# Reading the interface of a minibinder and a PadR regulator

A phenylalanine projects from a helix near the C-terminus of the target, a PadR family transcriptional regulator from Paraburkholderia. Both helices of a 64-residue minibinder meet this residue.

Target sequence: MHAIVHALSLTGPVKADKSLSSHIDLTILAALDKQPMHGYALIAHLREVSDGLFDFPEGTIYPVLHALEQKGFVESDWEIGESGRKRRSYSITAAGKTELAGKAARWAQFSKAIDRFLRAAKVPKKA

Starting binder: PSELEIIKPLLEELYEMVKGIAELNRSEGAKRRLYAALRMIEVWIREAERMIAEERRAKAARGQ

Predicted complex (target, then binder):
Amino acid sequence: MHAIVHALSLTGPVKADKSLSSHIDLTILAALDKQPMHGYALIAHLREVSDGLFDFPEGTIYPVLHALEQKGFVESDWEIGESGRKRRSYSITAAGKTELAGKAARWAQFSKAIDRFLRAAKVPKKA
Amino acid sequence: PSELEIIKPLLEELYEMVKGIAELNRSEGAKRRLYAALRMIEVWIREAERMIAEERRAKAARGQ
């Protein structure tokens, strides 16, 4: 039996908050895998790489960062910025890199399945 | 379960994911783009439902 079928649980819809949290986790971990970032820079980065689709307020992003830190996937430290002001810098941990790889693989399998359906079906693929 | 019966729940998951992103977004322009995507995913779900029904009718006609 294919692991994607088990992981997605075909018995019912995934809860919206679980699905959203899992996807935001993936995008944050992917961003921090490129380089450590301050929270402000991370928010701007997500907006940029998504062409404006991931334009989230601090009140959405910081709780996710806190949860990732509690799980040991992200760590933070204080840095002195160029202006002399203190800012928290976030970086991915080794455990976070492992989590990122697993999530990215599941997303790729998910995306491939949907793309295969769209090729077989006669439906619009663009808005 | 057939491949179609597996894909429909995945499309529903995608729908809920995009809806959540739209609801949390600050930008009205981004919300409009995401709501347009939700309408498109609804079309995909309806087509999956139609294809599942057609598949089941074909199976019933063959006695499977």

That phenylalanine is target F117. All structures and outcomes here are computed rather than measured, so each effect on binding is a judgment about a modelled interface. Every mutant is made from the parent, the best design so far, and its edits are kept only if it improves on that parent.

## The helical faces

Q: Does L11F with E13Y disrupt the binder's association with the target?

A: Yes, association is predicted to suffer. On binder helix 1, F11 keeps leucine's contacts with target I114 and F117 and adds L118. Y13 retains target V14 and F110, reaches T11 and hydrogen-bonds to H23. However, binder L14 loses target I114 and binder M40 loses target A127, so fitting the rings may cost contact elsewhere.

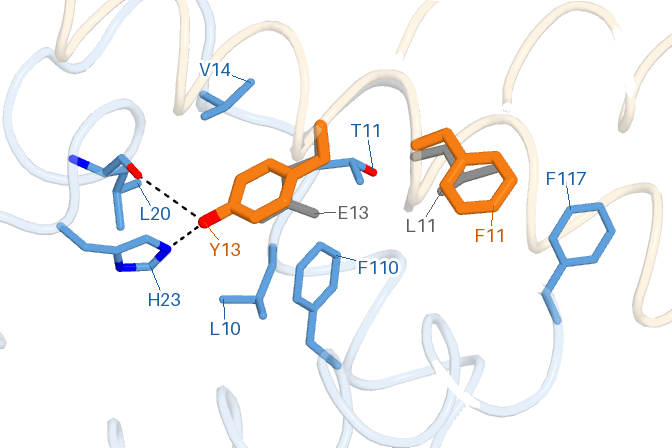
E13Y and L11F near target V14, H23, F110 and F117, with old side chains gray, new ones orange and target residues blue. Only one of the repeated predictions is pictured each time, with dashes for its possible hydrogen bonds; the text counts only contacts that most of the models share.

Q: Does binding get worse or better with P9A and M40R?

A: Worse, the prediction says. In helix 1, P9 has no steady partner, and alanine only grazes target V14. In helix 2, M40 lies along the target's tail, P124 through A127, whereas arginine just brushes K125 and A127. A positive charge may be unwelcome beside the tail's lysines.

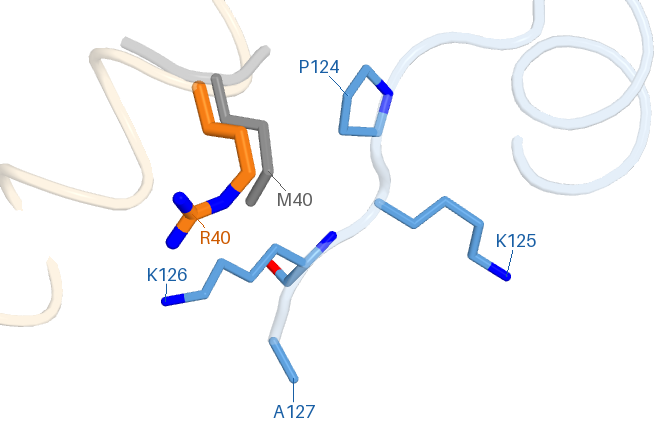
M40R beside target P124, K125, K126 and A127.

Q: Does I7W with E47K weaken or strengthen the association?

A: It does neither, as modelled, and the parent stays. In helix 1, W7 keeps target F117 but trades A113 for R116 and A120. In helix 2, K47 moves from target V123 to F117 and A121. Other contacts come and go, and the changes plausibly cancel.

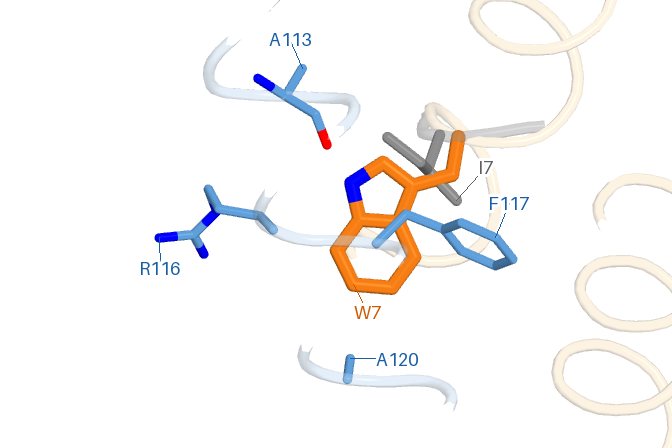
I7W with target A113, R116, F117 and A120, the old binder laid onto the new pose.

Q: Does I21Y with E47Y undermine what the parent already does well?

A: Yes, predicted binding falls sharply, and the binder cannot be placed reliably. In the parent, I21 of helix 1 nestles among target H23, F54 and F56, while binder E47 meets target V123. Tyrosine may be too bulky for that aromatic cluster, though either edit could be responsible.

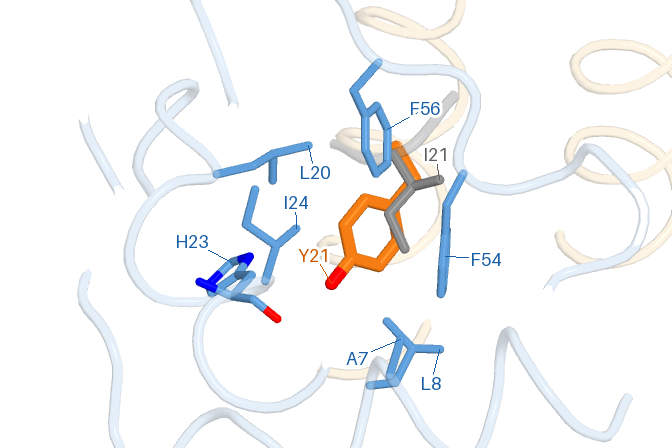
I21Y near target H23, F54 and F56.

Q: Does L10F with I21A weaken the interaction?

A: Yes, the computed interaction weakens. In helix 1, F10 keeps target F110 but loses L8. A21 still reaches target F56 but gives up H23 and F54, suggesting that alanine underfills the space isoleucine occupies.

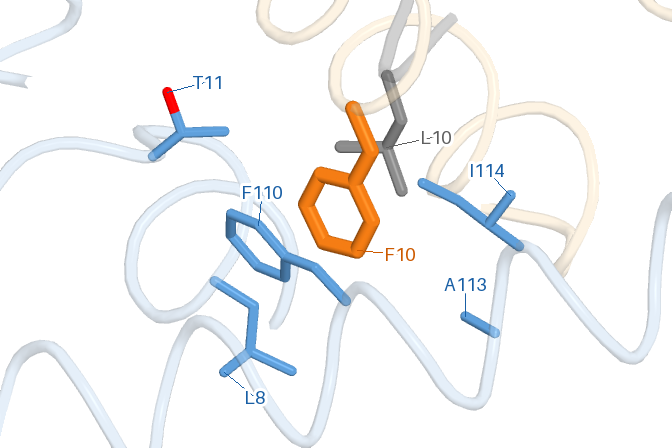
L10F near target L8, F110 and I114.

Q: Does I7V with L10I disrupt association with the target?

A: No, association is predicted to improve, and this mutant becomes the parent. The smaller V7 preserves contact with target A113 and F117, while I10 keeps target F110 and exchanges L8 for I114. Binder W44 gains target F117, although binder L14 loses target F110 and I114. These compact, branched side chains may seat the helices together more comfortably.

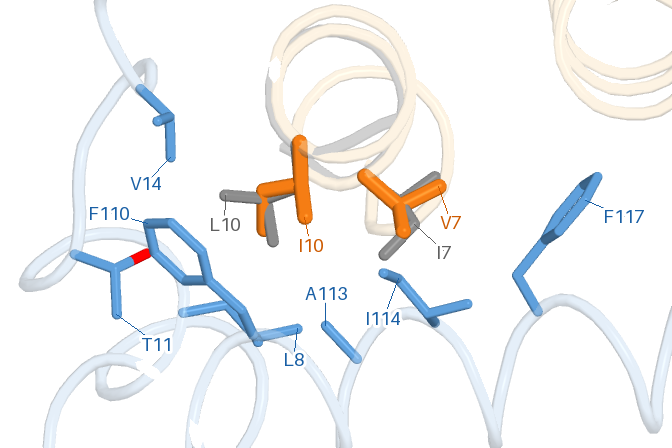
L10I and I7V against target F110, A113, I114 and F117.

Q: Does binding get worse or better with E13F and M17W?

A: Better, by prediction, and both helix 1 edits join the parent. Beforehand, E13 touches target V14 and hydrogen-bonds to the A16 backbone; F13 instead lies against target V14, W107 and F110. M17 meets only target H23, whereas W17 adds target F54 and W107 and a hydrogen bond to the H23 backbone. Rings seem to suit this aromatic patch, outweighing a lost salt bridge between binder E3 and target R116, but neither edit can take sole credit.

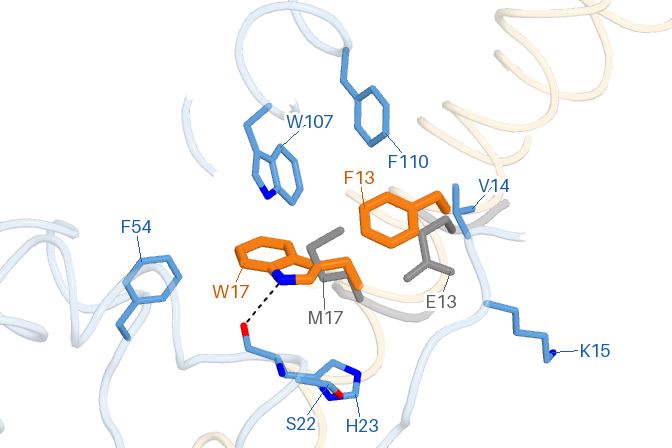
M17W and E13F among target V14, H23, F54, W107 and F110.

## The binder's loop and its flanking helices

Q: Does E3K with R26I weaken or strengthen the association?

A: It greatly weakens the predicted association, leaving no trustworthy arrangement of the chains. In the parent's loop, R26 rests against target D55 and P57, forming a salt bridge and a backbone hydrogen bond with D55. Isoleucine cannot supply that charge. E3, early in helix 1, has no steady contact, but reversing its charge may also matter.

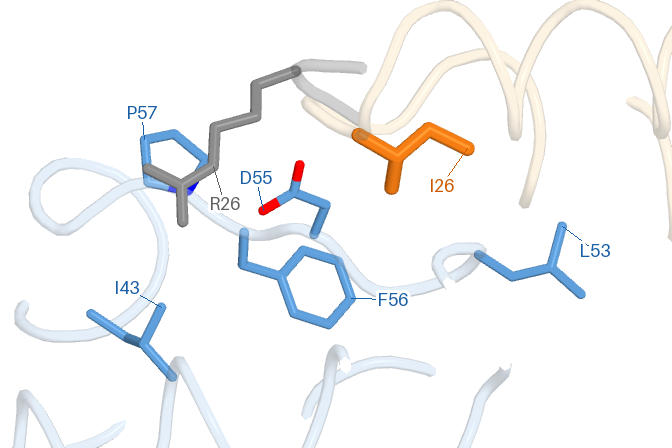
R26I beside target D55, F56 and P57.

Q: Does S27K with M40K undermine the parent's strengths?

A: Yes, it is expected to undermine them. In the loop, K27 touches target D55 just as serine does. K40, however, abandons target P124, K125 and K126 and meets only A127. As with arginine, repulsion from the tail's lysines is a plausible cause.

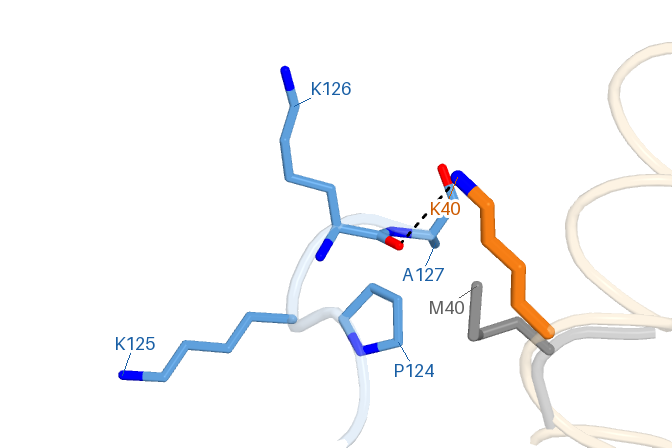
M40K along target P124 through A127.

Q: Does L11P with A30R weaken the interaction?

A: Yes, severely in the prediction, and the binder's position becomes uncertain. The parent's L11 covers target I114 and F117, and its A30, early in helix 2, sits against target L53. Proline lacks the backbone hydrogen donor a helix relies on and may distort helix 1, while arginine may crowd the target's loop.

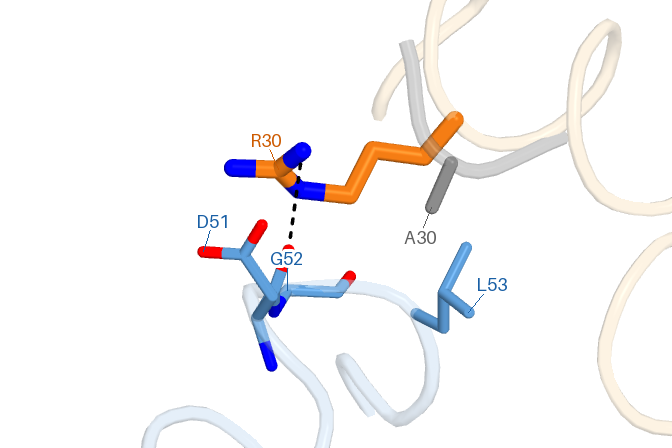
A30R next to target D51, G52 and L53.

Q: Does E3K with E47M disrupt the association?

A: Yes, the modelled association is heavily disrupted. Previously without a steady partner, binder position 3 now puts a positive charge near target R116. M47 leaves target F117 and V123 for A121, and binder W44 also loses target F117. Repulsion and poorer cover of the phenylalanine could both contribute.

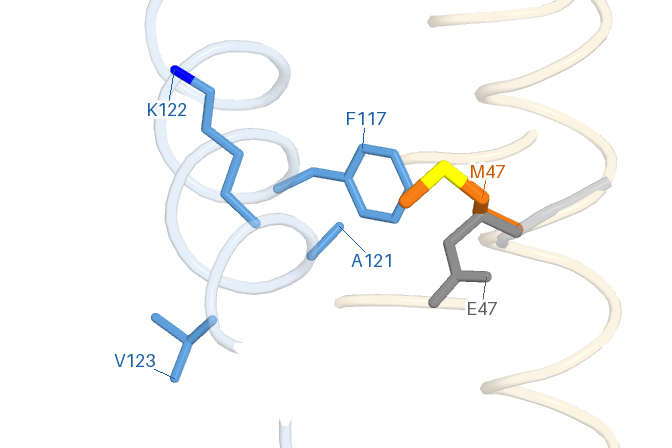
M47 of the E47M edit near target F117, A121 and V123.

## The target's C-terminal helix, tail and central loop

Q: Does binding get worse or better with I6Y and L14R?

A: Worse, as computed. In helix 1, Y6 reaches target L8, where isoleucine has no steady contact. R14 keeps target W107, adds I114 and hydrogen-bonds to S111. Yet binder V7 loses target I114 and binder W44 loses target F117. Placing a charge in these oily surroundings may cost more than the hydrogen bond returns.

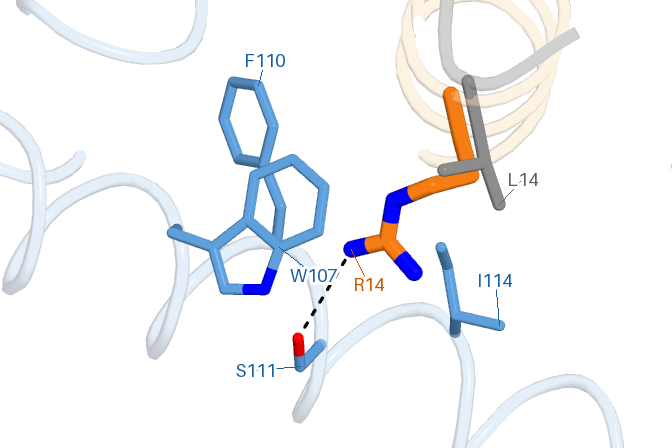
L14R among target W107, F110, S111 and I114.

Q: Does A30I with A48G weaken or strengthen the association?

A: It weakens predicted association drastically, with no dependable binding geometry. Both alanines belong to helix 2, A30 facing target L53 and A48 facing target F117. Isoleucine may overfill a close fit, while glycine removes a contacting methyl group and tends to loosen helices.

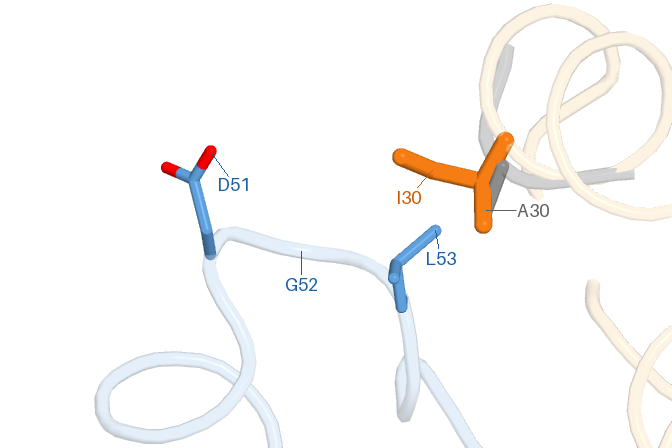
A30I near target D51, G52 and L53, the mutant laid onto the parent's pose.

Q: Does G20A with M40A undermine what the parent does well?

A: Yes, predicted binding declines. In helix 1, A20 turns a glancing touch on target H23 into a fuller contact. A40, though, loses methionine's hold on target P124, K125 and K126, probably because it is too short to reach.

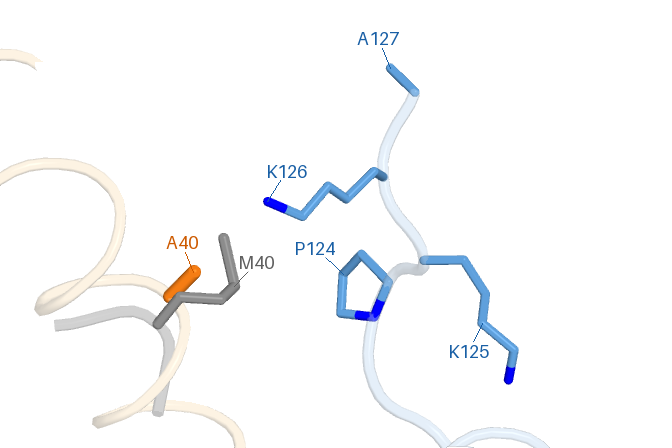
M40A with target P124 through A127.

Q: Does L34Q with M40Q weaken the interaction?

A: Yes, the computed interaction is much weaker. In helix 2, Q34 retains leucine's contact with target L53 and adds a hydrogen bond to its backbone. Q40 has no lasting contact with the target's tail. Glutamine is about as long as methionine, which suggests that the tail needs nonpolar surface as well as reach.

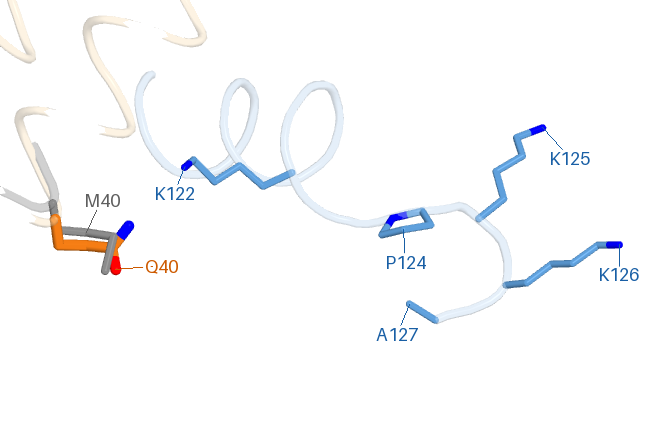
M40Q near target K122 and P124 through A127.

## The aromatic patch and the contacts of helix 2

Q: Does F13L with A30E disrupt association with the target?

A: Yes, a large disruption is predicted. L13 keeps target F110 but loses V14 and W107, and binder W17 loses its hydrogen bond to target H23. E30 shifts from target L53 to G52. Leucine may be too small to span the patch, and glutamate may sit poorly near the acidic target D51.

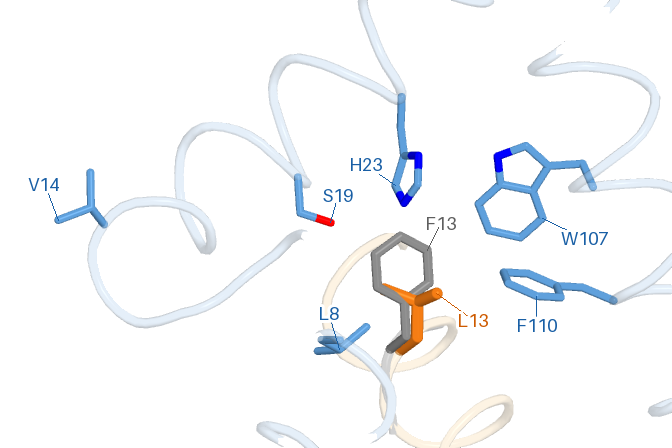
F13L among target V14, H23, W107 and F110.

Q: Does binding get worse or better with V43I and A48W?

A: Far worse, by prediction, and the modelled complex is too uncertain to read. On the parent's helix 2, V43 touches target P124 and A48 touches target F117. Isoleucine adds little bulk, so crowding by tryptophan is the likelier explanation, although the pair does not establish it.

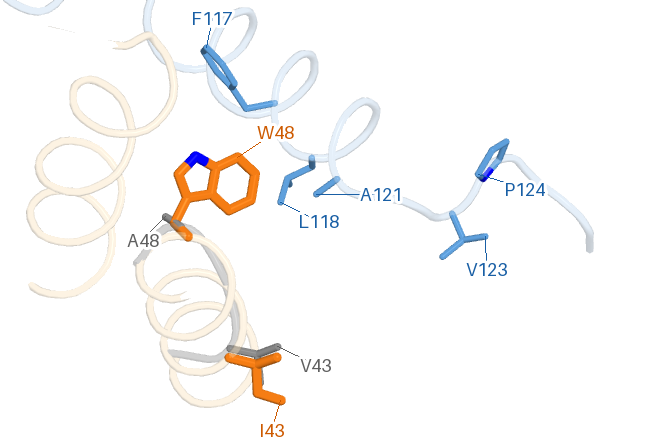
A48W and V43I near target F117, A121, V123 and P124.

Q: Does L14I with R33I weaken or strengthen the association?

A: It weakens the modelled association considerably. I14 leaves target W107 and only skims I114. In helix 2, I33 keeps target L53 but forfeits arginine's salt bridge to D51 and hydrogen bond to its backbone. Binder L34 also loses target L53, so the arginine may help anchor this end of the helix.

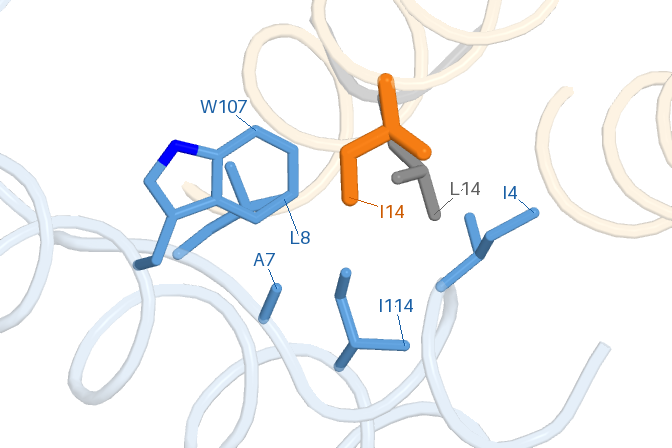
L14I near target L8, W107 and I114.

Q: Does W17A with M40V undermine the parent's strengths?

A: Yes, binding is expected to weaken. A17 loses target F54, W107 and the hydrogen bond to H23, which it now scarcely reaches. V40 meets target K126 and A127 but misses P124 and K125. Both smaller side chains appear to leave useful surface uncovered.

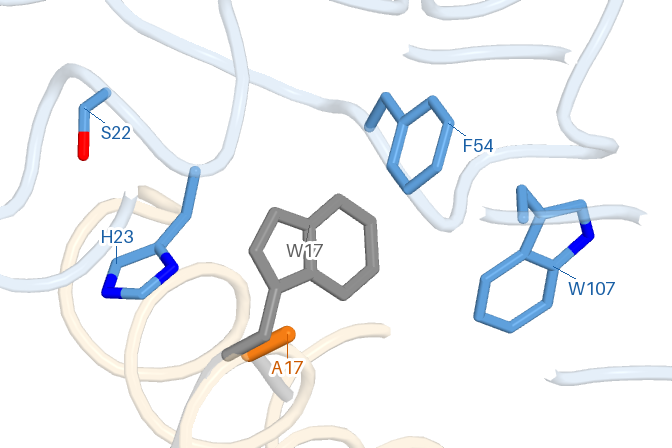
W17A beside target S22, H23, F54 and W107.

## The whole interface

The best design carries I7V, L10I, E13F and M17W. Its predicted binding is far better than that of the starting binder, and its interface is modelled with confidence.

Final binder: PSELEIVKPILEFLYEWVKGIAELNRSEGAKRRLYAALRMIEVWIREAERMIAEERRAKAARGQ

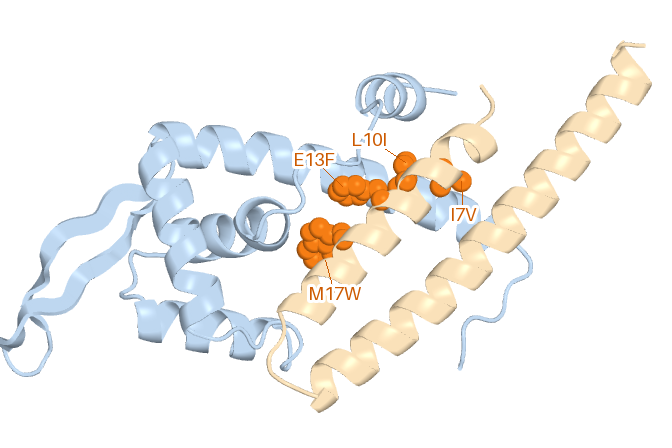
The final complex, with the target pale blue, the binder pale orange and the I7V, L10I, E13F and M17W side chains as orange spheres.

Because the edits come in pairs, preferences at single positions remain inferences. On binder helix 1, the predictions favor compact hydrophobic residues, V7, I10 and L11, against target F110, A113, I114 and F117. They favor aromatic F13 and W17 across target H23, F54, W107 and F110, with medium-sized aliphatic side chains at binder positions 14 and 21.

At the target's central loop, the favored design pairs binder R26 and R33 with target D55 and D51, and keeps a small A30 and a nonpolar L34 against target L53. Farther along helix 2, a long, nonpolar M40 follows the target's tail, while binder W44, E47 and A48 gather around target F117.

The predictions argue against charged, polar or short replacements at binder position 40, larger residues at 30 and 48, and lysine at 3. They also discourage removing either salt-bridging arginine or putting proline or glycine in place of a helical contact residue.